# Side-chain replacements in an antibody Fv against ribosomal protein bS6

Target, small ribosomal subunit protein bS6 from Aquifex aeolicus: MRHYKTLRYYETVFAVKPTLSEEEMKKKFEQVKEFIKQKGGEILYEEDWGMRQLAYPIQKFNNARYFLVQFKTENPQLPNELDFQLKIDEDVIRWLNFQIKESEVKKNAQ

Starting Fv: VH: QVQLQESGPGLVKPSQTLSLTCSFSGFSLTTKDILVGWIRQPSGKGLEWLAYINYDDEKRYNPSLKSRLTISKDTSKNQVSLKITSVTAADTAVYFCARDDGSAFDYWGQGTLVTVSS VL: DIQMTQSTSSLSASVGDRVTITCRASQRIHIFLAWYQQKPGKAVKLLIYYAKRLYSGVPSRFSGSGSGTDYTLTISSLQQEDFATYFCQQSASLSITFGQGTKLEIK

A model of the two together, with the target as the first chain:
């Protein structure tokens, strides 16, 4: 039996390569948030984790800028569309999408 | 099928150099993002990471032990080696090697016991 | 170094119990946490990575949670084969560290 459309909560963590300027890194984060909104998501919380040294190098990079965003949506395809969008982005070197409970959404900015 | 196996001397005298070899199959240390690490466990105690070496020959060491550790690889033989110099009784432990696929140590060897005793 | 603390060294439980094992980091480690299971005479097994991702082949009764410094491993209905020692591990820095372990024993 197929489920009816429901509200689901997600957390996306992604890393951008360190060769981007500070301005370009922040612009990338805004572009990802805008993509989520355009696909029917509502941004609930965001964090900028800054440049982090990687315990495990990615594409020979030893550091990356990490961002977190939490959102809700009734669009069941948004996580898959976001995954594909991050996969094809040459500046995104790692990404993770988690479905979360509403109680796991963080409150108050940063 | 991914498998790793440790080999070592069993017994080492204090002040000597402990040499360990990890032999593995089912993957190559030339595969992107793959690394092999060494972890040890003294009897009745927790796990202590020692070192790793990755596909690109980058090496990382536990800072508290770095001056005594040397890790190397032989990709043609599917082997990773660890040397620990100037051993003491504190180096008595089970020694594991493990593969990491870029996220976590997903395959471990069975471990080999090394005892440091006069 | 980021220190990982498992404050409970030993925990007794019965088959069917819900079990929670905790791990605390000395600094924020975000999602960079893994959980391992160790049994005598057996290879160590990865259970959870990135704090809450279930590793392939691990039963769904295992789950992970946490996102800052406090993390938990939960076994929703304990089975006979789950009696083991459980370790957390951080990978948020260049120096990988493990918790001291929590031994889960049959009551």
């Amino acid at each position: 039996m197929r489920h009816y459309k429901t509200l689901r909560y997600y957390e996306t963590v992604f890393a951008v390569k360190p060769t981007l300027s500070e301005e370009e890194m922040k612009k990338k984060f805004e572009q990802v948030k805008e993509f989520i909104k355009q696909k029917g998501g509502e941004i609930l919380y965001e964090e900028d984790w800054g440049m982090r040294q990687l315990a495990y190098p990615i594409q020979k990079f030893n550091n990356a800028r990490y961002f977190l965003v939490q959102f809700k949506t009734e669009n069941p395809q948004l996580p898959n569309e976001l995954d594909f969008q991050l996969k094809i982005d040459e500046d995104v070197i790692r990404w993770l999408n988690f479905q979360i409970k509403e109680s796991e959404v963080k409150k108050n900015a940063q | 099928q991914v498998q790793l196996q440790e080999s070592g001397p069993g017994l080492v005298k204090p002040s000597q150099t402990l040499s360990l070899t990890c032999s593995f199959s089912g993957f190559s240390l030339t595969t992107k993002d793959i690394l092999v690490g060494w972890i040890r466990q003294p009897s009745g105690k927790g796990l202590e990471w020692l070192a790793y070496i990755n596909y690109d020959d980058e090496k990382r060491y536990n800072p508290s032990l770095k001056s005594r550790l040397t890790i190397s690889k032989d990709t043609s033989k599917n082997q990773v080696s660890l040397k620990i110099t100037s051993v003491t009784a504190a180096d008595t432990a089970v020694y594991f090697c493990a593969r990491d696929d870029g996220s976590a140590f997903d395959y471990w060897g069975q471990g080999t016991l090394v005892t440091v005793s006069s | 170094d980021i220190q990982m603390t498992q404050s409970t060294s030993s925990l007794s439980a019965s088959v069917g119990d819900r079990v929670t094992i905790t791990c605390r980091a000395s600094q924020r480690i975000h999602i960079f946490l893994a959980w391992y299971q160790q049994k005598p005479g057996k290879a160590v097994k990865l259970l959870i990575y990135y704090a809450k991702r279930l590793y392939s082949g691990v039963p769904s009764r295992f789950s992970g949670s946490g996102s800052g410094t406090d993390y938990t491993l939960t076994i929703s209905s304990l089975q006979q084969e789950d009696f083991a020692t459980y370790f957390c591990q951080q990978s948020a820095s260049l120096s990988i560290t493990f918790g001291q372990g929590t031994k889960l024993e049959i009551k």

Binder residues are marked HC (heavy chain) or LC (light chain), and unmarked residues belong to the target. Numbering runs sequentially along each chain and follows no antibody scheme.

The site combined strand residues, including Val13, Trp49, Arg52, Tyr66, Arg94, Leu96 and Phe98, with a loop running from Leu54 to Asn62. In the starting model, the LC covered most of the strand surface, the HC lay mainly along the loop, and the two chains met around Tyr56.

All structures and binding effects here are computed predictions that only experiments could confirm. Each trial was built on and compared with the best design up to that point, called the template.

## HC Arg60Tyr/LC Leu94Tyr

The paired replacement HC Arg60Tyr/LC Leu94Tyr was strongly disfavored by the calculation. In the starting design, HC Arg60 hydrogen-bonded to Asn62 and LC Leu94 rested against Gln53. With both tyrosines present, the Fv could not be placed reliably on the target. The rigid rings may have been hard to accommodate, but neither could be blamed individually. The starting design remained the template.

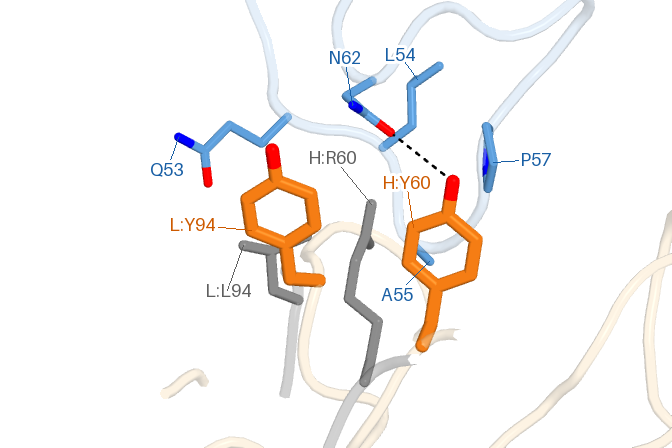
HC Arg60Tyr/LC Leu94Tyr near Gln53, Pro57 and Asn62, with old side chains in gray, new ones in orange and target residues in blue. Here and below, any dashes link polar atoms that lie close in one sampled model; a bond that most other predictions lack is treated as absent in the text.

## LC His30Phe

With LC His30Phe in CDR-L1, the modelled interface improved. The histidine had lain against Trp49 and Arg52 and hydrogen-bonded to the latter. Phenylalanine kept both packing partners without the hydrogen bond, while nearby LC Phe32 lost contact with Trp49. A less polar ring probably suited the flat indole and guanidinium groups well enough to outweigh those losses. LC Phe30 entered the template.

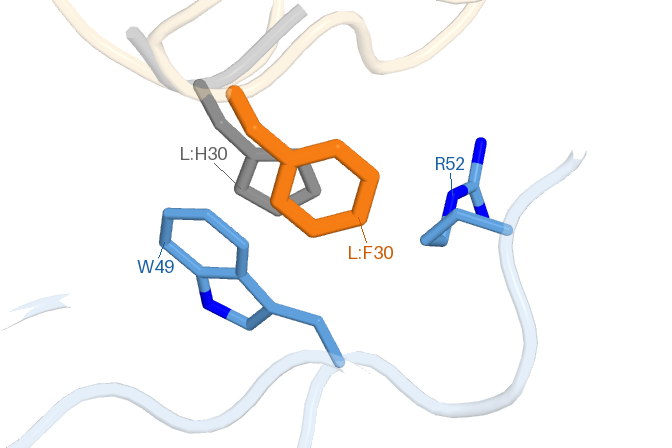
LC His30Phe beside target Trp49 and Arg52.

## LC Ile96Val

LC Ile96Val, in CDR-L3, underperformed in silico. Both side chains touched Tyr56, but valine is shorter by one carbon and may have filled the space beside the ring less completely. Elsewhere, LC Phe32 regained Trp49 and LC Tyr50 settled against Arg94, while LC Lys52 lost its packing with Phe98. Isoleucine was retained.

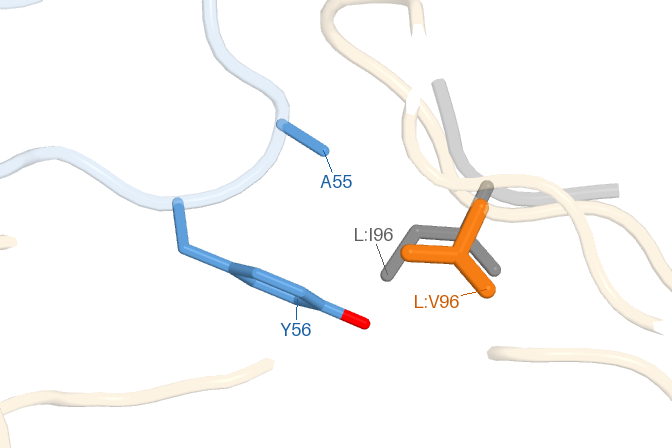
LC Ile96Val with Ala55 and Tyr56 of the target loop.

## LC Ala92Tyr

The CDR-L3 replacement LC Ala92Tyr was predicted to be very harmful. Alanine had only grazed Arg52 and Gln53, whereas tyrosine leaned on Arg52 and hydrogen-bonded to it through its own backbone. Other contacts also appeared, including a salt bridge from HC Glu58 to Lys60.

However, LC Phe30 lost Arg52, HC Asp100 lost its packing with Tyr56, and LC Tyr50 lost its hydrogen bond to Arg94. The large ring seems to have gained its contacts by displacing more useful ones, and it was not kept.

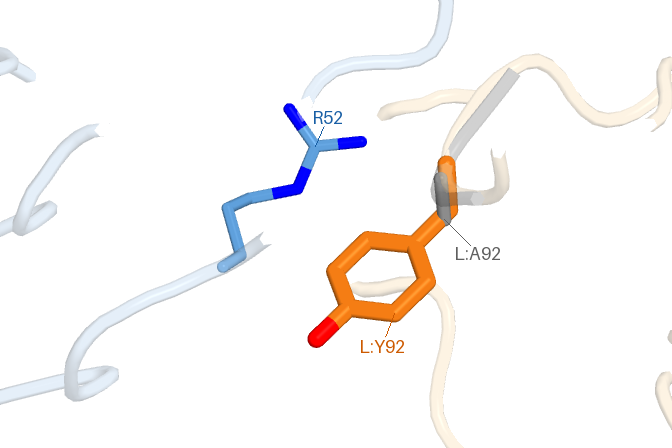
LC Ala92Tyr next to target Arg52.

## LC Lys52Tyr

LC Lys52Tyr, in CDR-L2, was predicted to be harmless but brought no gain. Lysine had formed a salt bridge with Glu11 and lain along Phe98, while tyrosine merely brushed Lys106. In exchange, LC Arg53 hydrogen-bonded to the Gln99 backbone, LC Phe32 touched Trp49, and LC Arg28 no longer sat near the like-charged Lys106. These changes may have cancelled out, and the template kept its lysine.

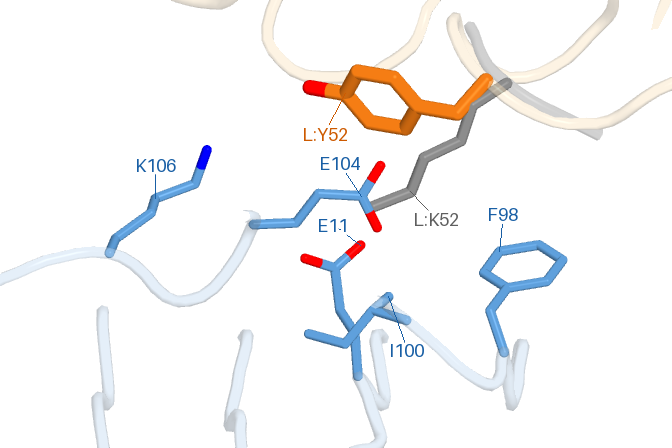
LC Lys52Tyr among target Glu11, Phe98, Ile100, Glu104 and Lys106.

## LC Phe30Met

The modelled interface deteriorated sharply with LC Phe30Met. Methionine kept Trp49 but left Arg52, reaching instead to Val13, Tyr66, Phe67 and Leu68. LC Gln27 and LC Arg28 picked up contacts, while LC Ile31 lost Trp49, LC Lys52 lost Phe98, and the HC Gly102 backbone lost its hydrogen bond to Arg94. Although the flexible chain touched more of the target, it apparently could not substitute for a ring spanning Trp49 and Arg52. Phenylalanine stayed.

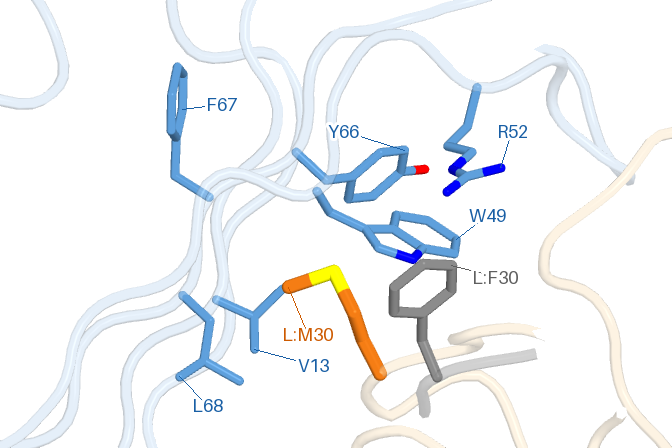
LC Phe30Met with target Val13, Trp49, Arg52 and Tyr66 through Leu68.

## HC Tyr55His

HC Tyr55His, in CDR-H2, was computed to be unfavorable. Tyrosine had made only glancing contact with Gln59, and histidine found no consistent partner. That small local difference explained little. More distant shifts may have mattered: packing was lost between HC Asp100 and Tyr56 and between LC Ile31 and Val13, despite gains such as a hydrogen bond from HC Glu58 to the Lys60 backbone. The template was unchanged.

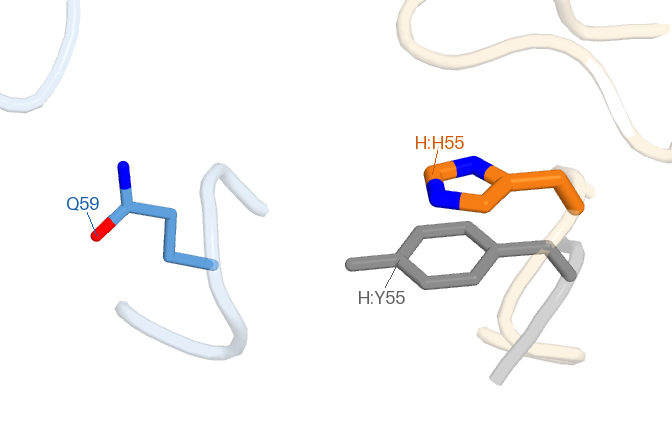
HC Tyr55His and target Gln59.

## HC Gly102Asp

The calculation was indifferent to HC Gly102Asp in CDR-H3. Aspartate preserved the hydrogen bond from the binder backbone to Arg94 and added a salt bridge to the same residue. Charged groups give up some hydration when they pair, which may have offset the attraction here. Glycine was kept.

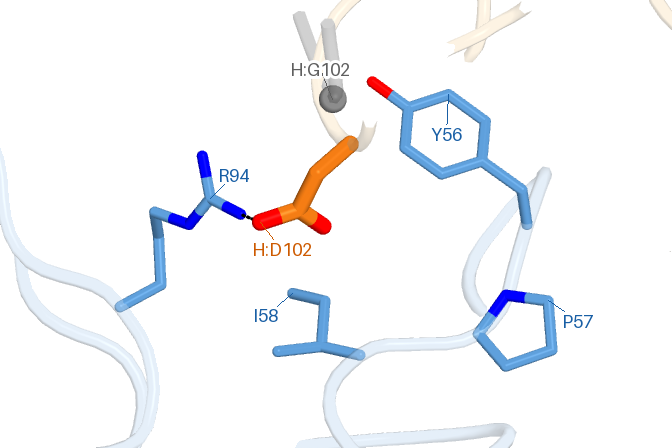
HC Gly102Asp with target Tyr56, Pro57, Ile58 and Arg94.

## LC Arg53Met

LC Arg53Met, in CDR-L2, outperformed the template in silico. Arginine had contacted Phe98 and hydrogen-bonded to the Asn97 backbone, and methionine retained only the Phe98 contact. Its nonpolar thioether was plausibly a better neighbor for the phenyl ring, and shedding a positive charge may also have helped at a site rich in basic residues. The replacement was carried forward.

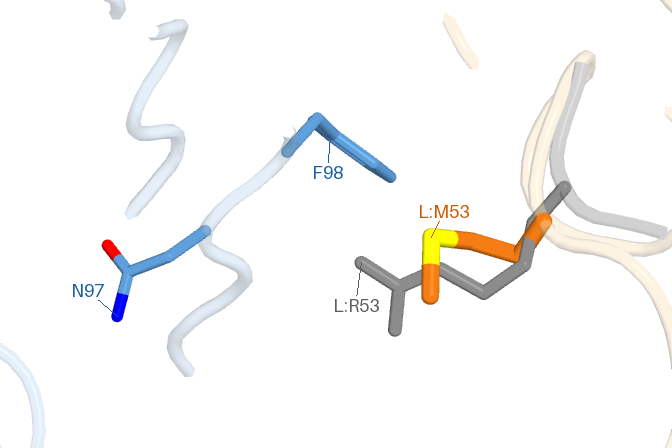
LC Arg53Met beside target Asn97 and Phe98.

## HC Lys32Glu

The charge reversal HC Lys32Glu, in CDR-H1, was predicted to be helpful. Both residues only skimmed Gln59, so direct contacts did not account for the result. Longer-range electrostatics offered a possible reason, since Lys60 and Arg94 on the target would tend to repel a binder lysine. HC Glu32 joined the template.

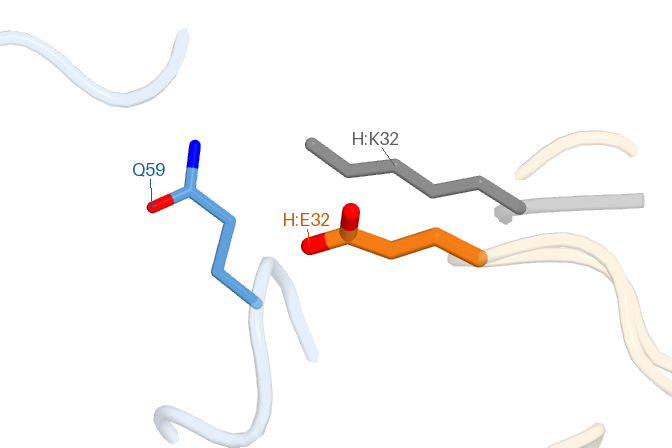
HC Lys32Glu near target Gln59.

## LC Ser91His

LC Ser91His, in CDR-L3, was slightly favored by the calculation. Serine already touched Tyr56, and histidine kept that partner. The imidazole may have presented a somewhat broader surface to the tyrosine ring. The margin was small, but histidine was adopted.

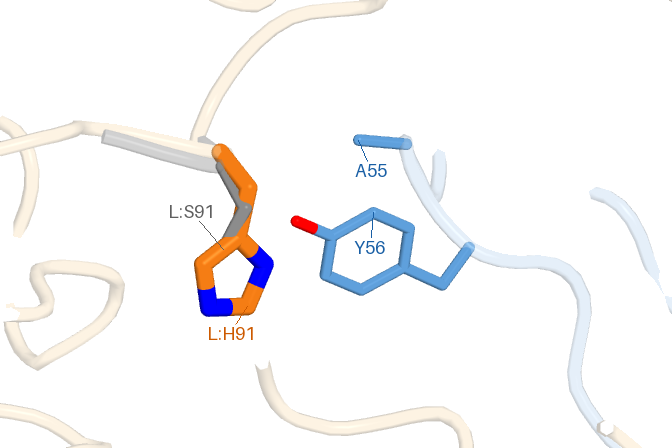
LC Ser91His alongside target Ala55 and Tyr56.

## LC Met53Arg

On the reversion LC Met53Arg, the modelled interface deteriorated. Arginine recovered its hydrogen bond to the Asn97 backbone and still lay against Phe98, but a salt bridge between HC Asp33 and Arg94 disappeared. Methionine had now been preferred in two backgrounds, which suggested that the hydrogen bond did not repay the cost of a cation here. LC Met53 remained in the template.

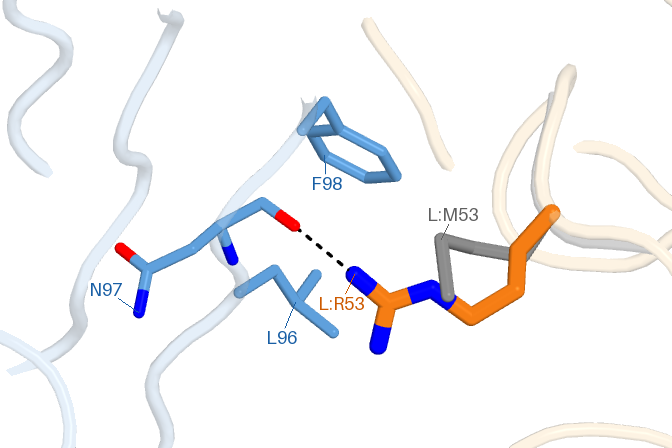
LC Met53Arg with target Leu96, Asn97 and Phe98.

## LC Tyr50Gln/LC Gln89Trp

Together, LC Tyr50Gln/LC Gln89Trp were computed to be highly unfavorable. LC Tyr50 had hydrogen-bonded to Arg94 and covered Leu96, and LC Gln89 had hydrogen-bonded to Tyr56. The variant gave no trustworthy binding geometry. Removing the ring over Leu96 or crowding Tyr56 with an indole could have been responsible, but the trial did not separate them. Both were dropped.

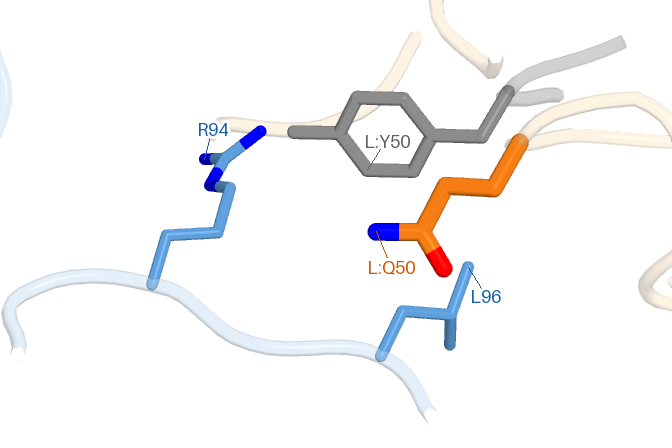
LC Tyr50Gln, one replacement of the pair, with target Arg94 and Leu96.

## LC Phe32Trp/LC Ser93Val

LC Phe32Trp/LC Ser93Val underperformed by a wide margin in silico. In the template, LC Phe32 of CDR-L1 sat against Tyr66, and LC Ser93 of CDR-L3 made marginal contact with Ala55. The new complex was too uncertain for its contacts to be read. Both replacements added bulk, so crowding at either position was conceivable. Neither was carried forward.

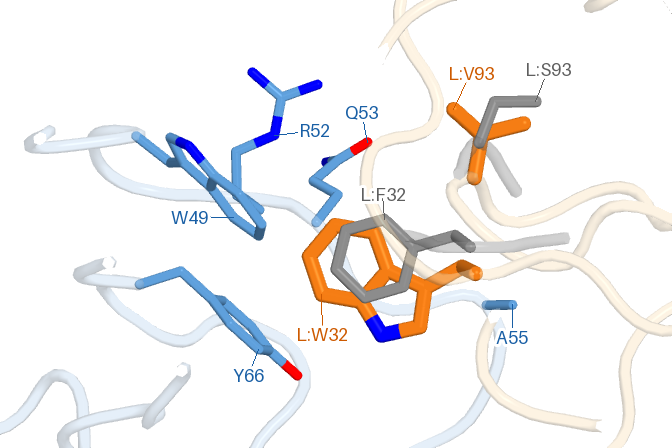
LC Phe32Trp/LC Ser93Val among target Trp49, Arg52, Gln53, Ala55 and Tyr66.

## LC Phe30Asn

The calculation strongly disfavored LC Phe30Asn. Asparagine still reached Trp49 but no longer Arg52. New packing of LC Phe32 with Arg52, HC Tyr52 with Tyr56 and HC Glu58 with Pro57 did not compensate. Polar asparagine and nonpolar methionine had both lost Arg52, whereas histidine and phenylalanine held it, pointing to the value of an aromatic ring. The template kept LC Phe30.

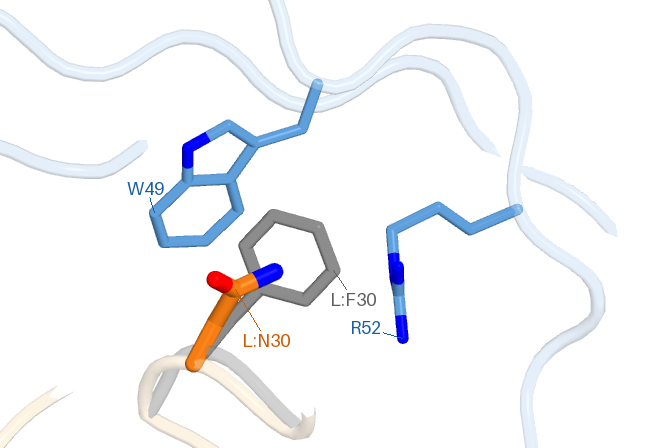
LC Phe30Asn beside target Trp49 and Arg52.

## HC Glu32Pro

HC Glu32Pro was computed to be neutral. Glutamate by now rested against Gln59, whereas proline had no persistent target contact, and HC Tyr52 gained packing with Pro57. Because an uncharged residue did about as well as glutamate, the earlier gain at this position may have come mainly from removing lysine. Glutamate stayed in place.

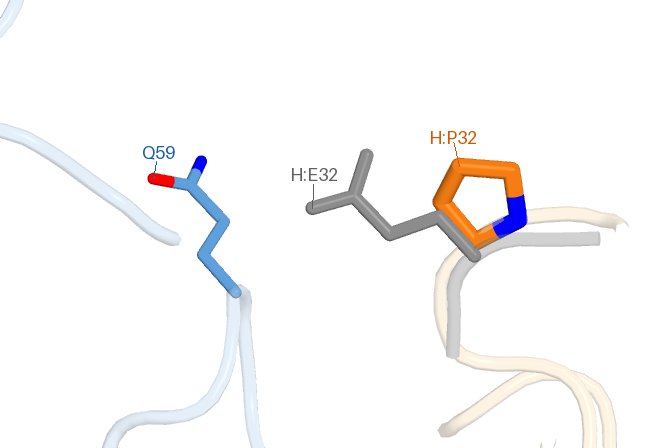
HC Glu32Pro and target Gln59.

## HC Asp33Gln

HC Asp33Gln, in CDR-H1, was predicted to be harmful. Glutamine preserved the hydrogen bond to the Gln59 backbone and added contact with Ile58, but it could not form the aspartate's salt bridge with Arg94. The negative charge, or the shorter reach, appeared to be worth more than the added packing. Aspartate was retained.

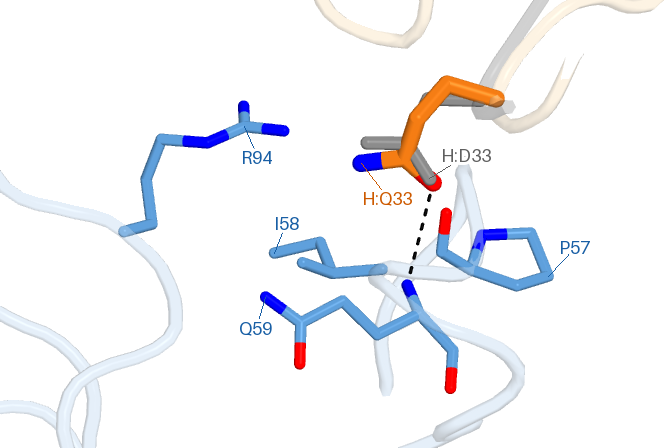
HC Asp33Gln with target Pro57, Ile58, Gln59 and Arg94.

## HC Asp100Asn/LC Leu94Thr

The modelled interface improved with HC Asp100Asn/LC Leu94Thr. In CDR-H3, asparagine stayed against Tyr56 without the aspartate's hydrogen bond, and HC Phe105 came into contact with the same ring. In CDR-L3, threonine exchanged leucine's packing with Gln53 for light touches along Gln53, Leu54 and Ala55. An uncharged enclosure may have suited Tyr56, or the smaller threonine may have eased the fit, but neither replacement was tested alone. Both were accepted.

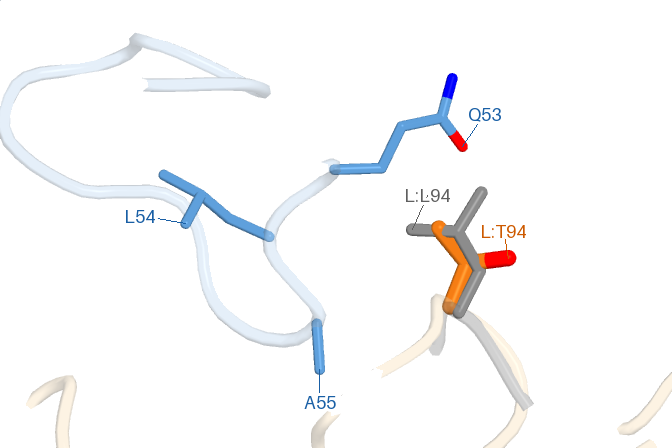
LC Leu94Thr, one replacement of the pair, with target Gln53, Leu54 and Ala55.

## The resulting design and the target's preferences

Best design overall: VH: QVQLQESGPGLVKPSQTLSLTCSFSGFSLTTEDILVGWIRQPSGKGLEWLAYINYDDEKRYNPSLKSRLTISKDTSKNQVSLKITSVTAADTAVYFCARNDGSAFDYWGQGTLVTVSS VL: DIQMTQSTSSLSASVGDRVTITCRASQRIFIFLAWYQQKPGKAVKLLIYYAKMLYSGVPSRFSGSGSGTDYTLTISSLQQEDFATYFCQQHASTSITFGQGTKLEIK

This Fv carried HC Lys32Glu/HC Asp100Asn and LC His30Phe/LC Arg53Met/LC Ser91His/LC Leu94Thr. It far outperformed the starting design in silico, and its interface was predicted with confidence.

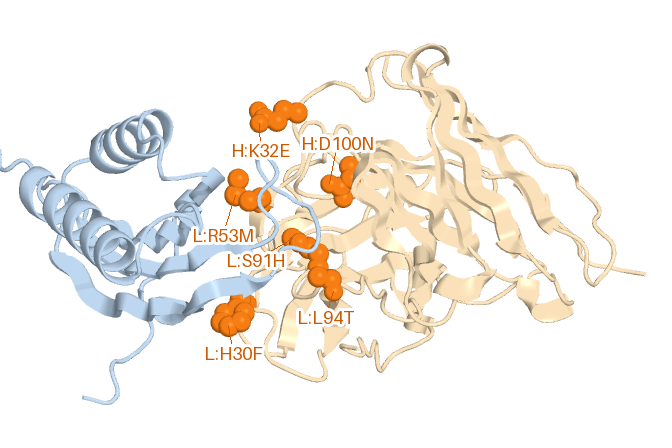
The whole final complex, with the target in pale blue, the binder in pale orange and side chains that differ from the start as orange spheres.

The predictions favored a binder fitted closely to the target's aromatic residues. At Trp49 and Arg52, they preferred an aromatic ring at LC position 30, with phenylalanine ahead of histidine and far ahead of methionine or asparagine. Beside it, LC Ile31 covered Val13 and Trp49, and LC Phe32 met Tyr66. At Phe98, neutral methionine was preferred to arginine at LC position 53. Tyr56 was enclosed by HC Leu35, HC Asn100, HC Phe105, LC His91 and LC Ile96, with a hydrogen bond from LC Gln89, and even shortening LC Ile96 to valine was unfavorable.

Around these patches, the final model paired LC Tyr50 with Arg94, HC Asp56 with Lys60, and HC Arg60 with the loop backbone and Asn62, although no trial isolated their contributions. The calculation favored aspartate over glutamine at HC position 33, even though its salt bridge to Arg94 did not persist in the final model. It also favored replacing lysine at HC position 32, but an extra acid at HC position 102 added nothing.

The predictions argued against tyrosine at LC position 92, histidine at HC position 55, and the paired replacements that introduced tyrosine or tryptophan. Extra contacts alone were a poor guide, since several favored designs gave up a hydrogen bond while keeping their packing against the target's rings.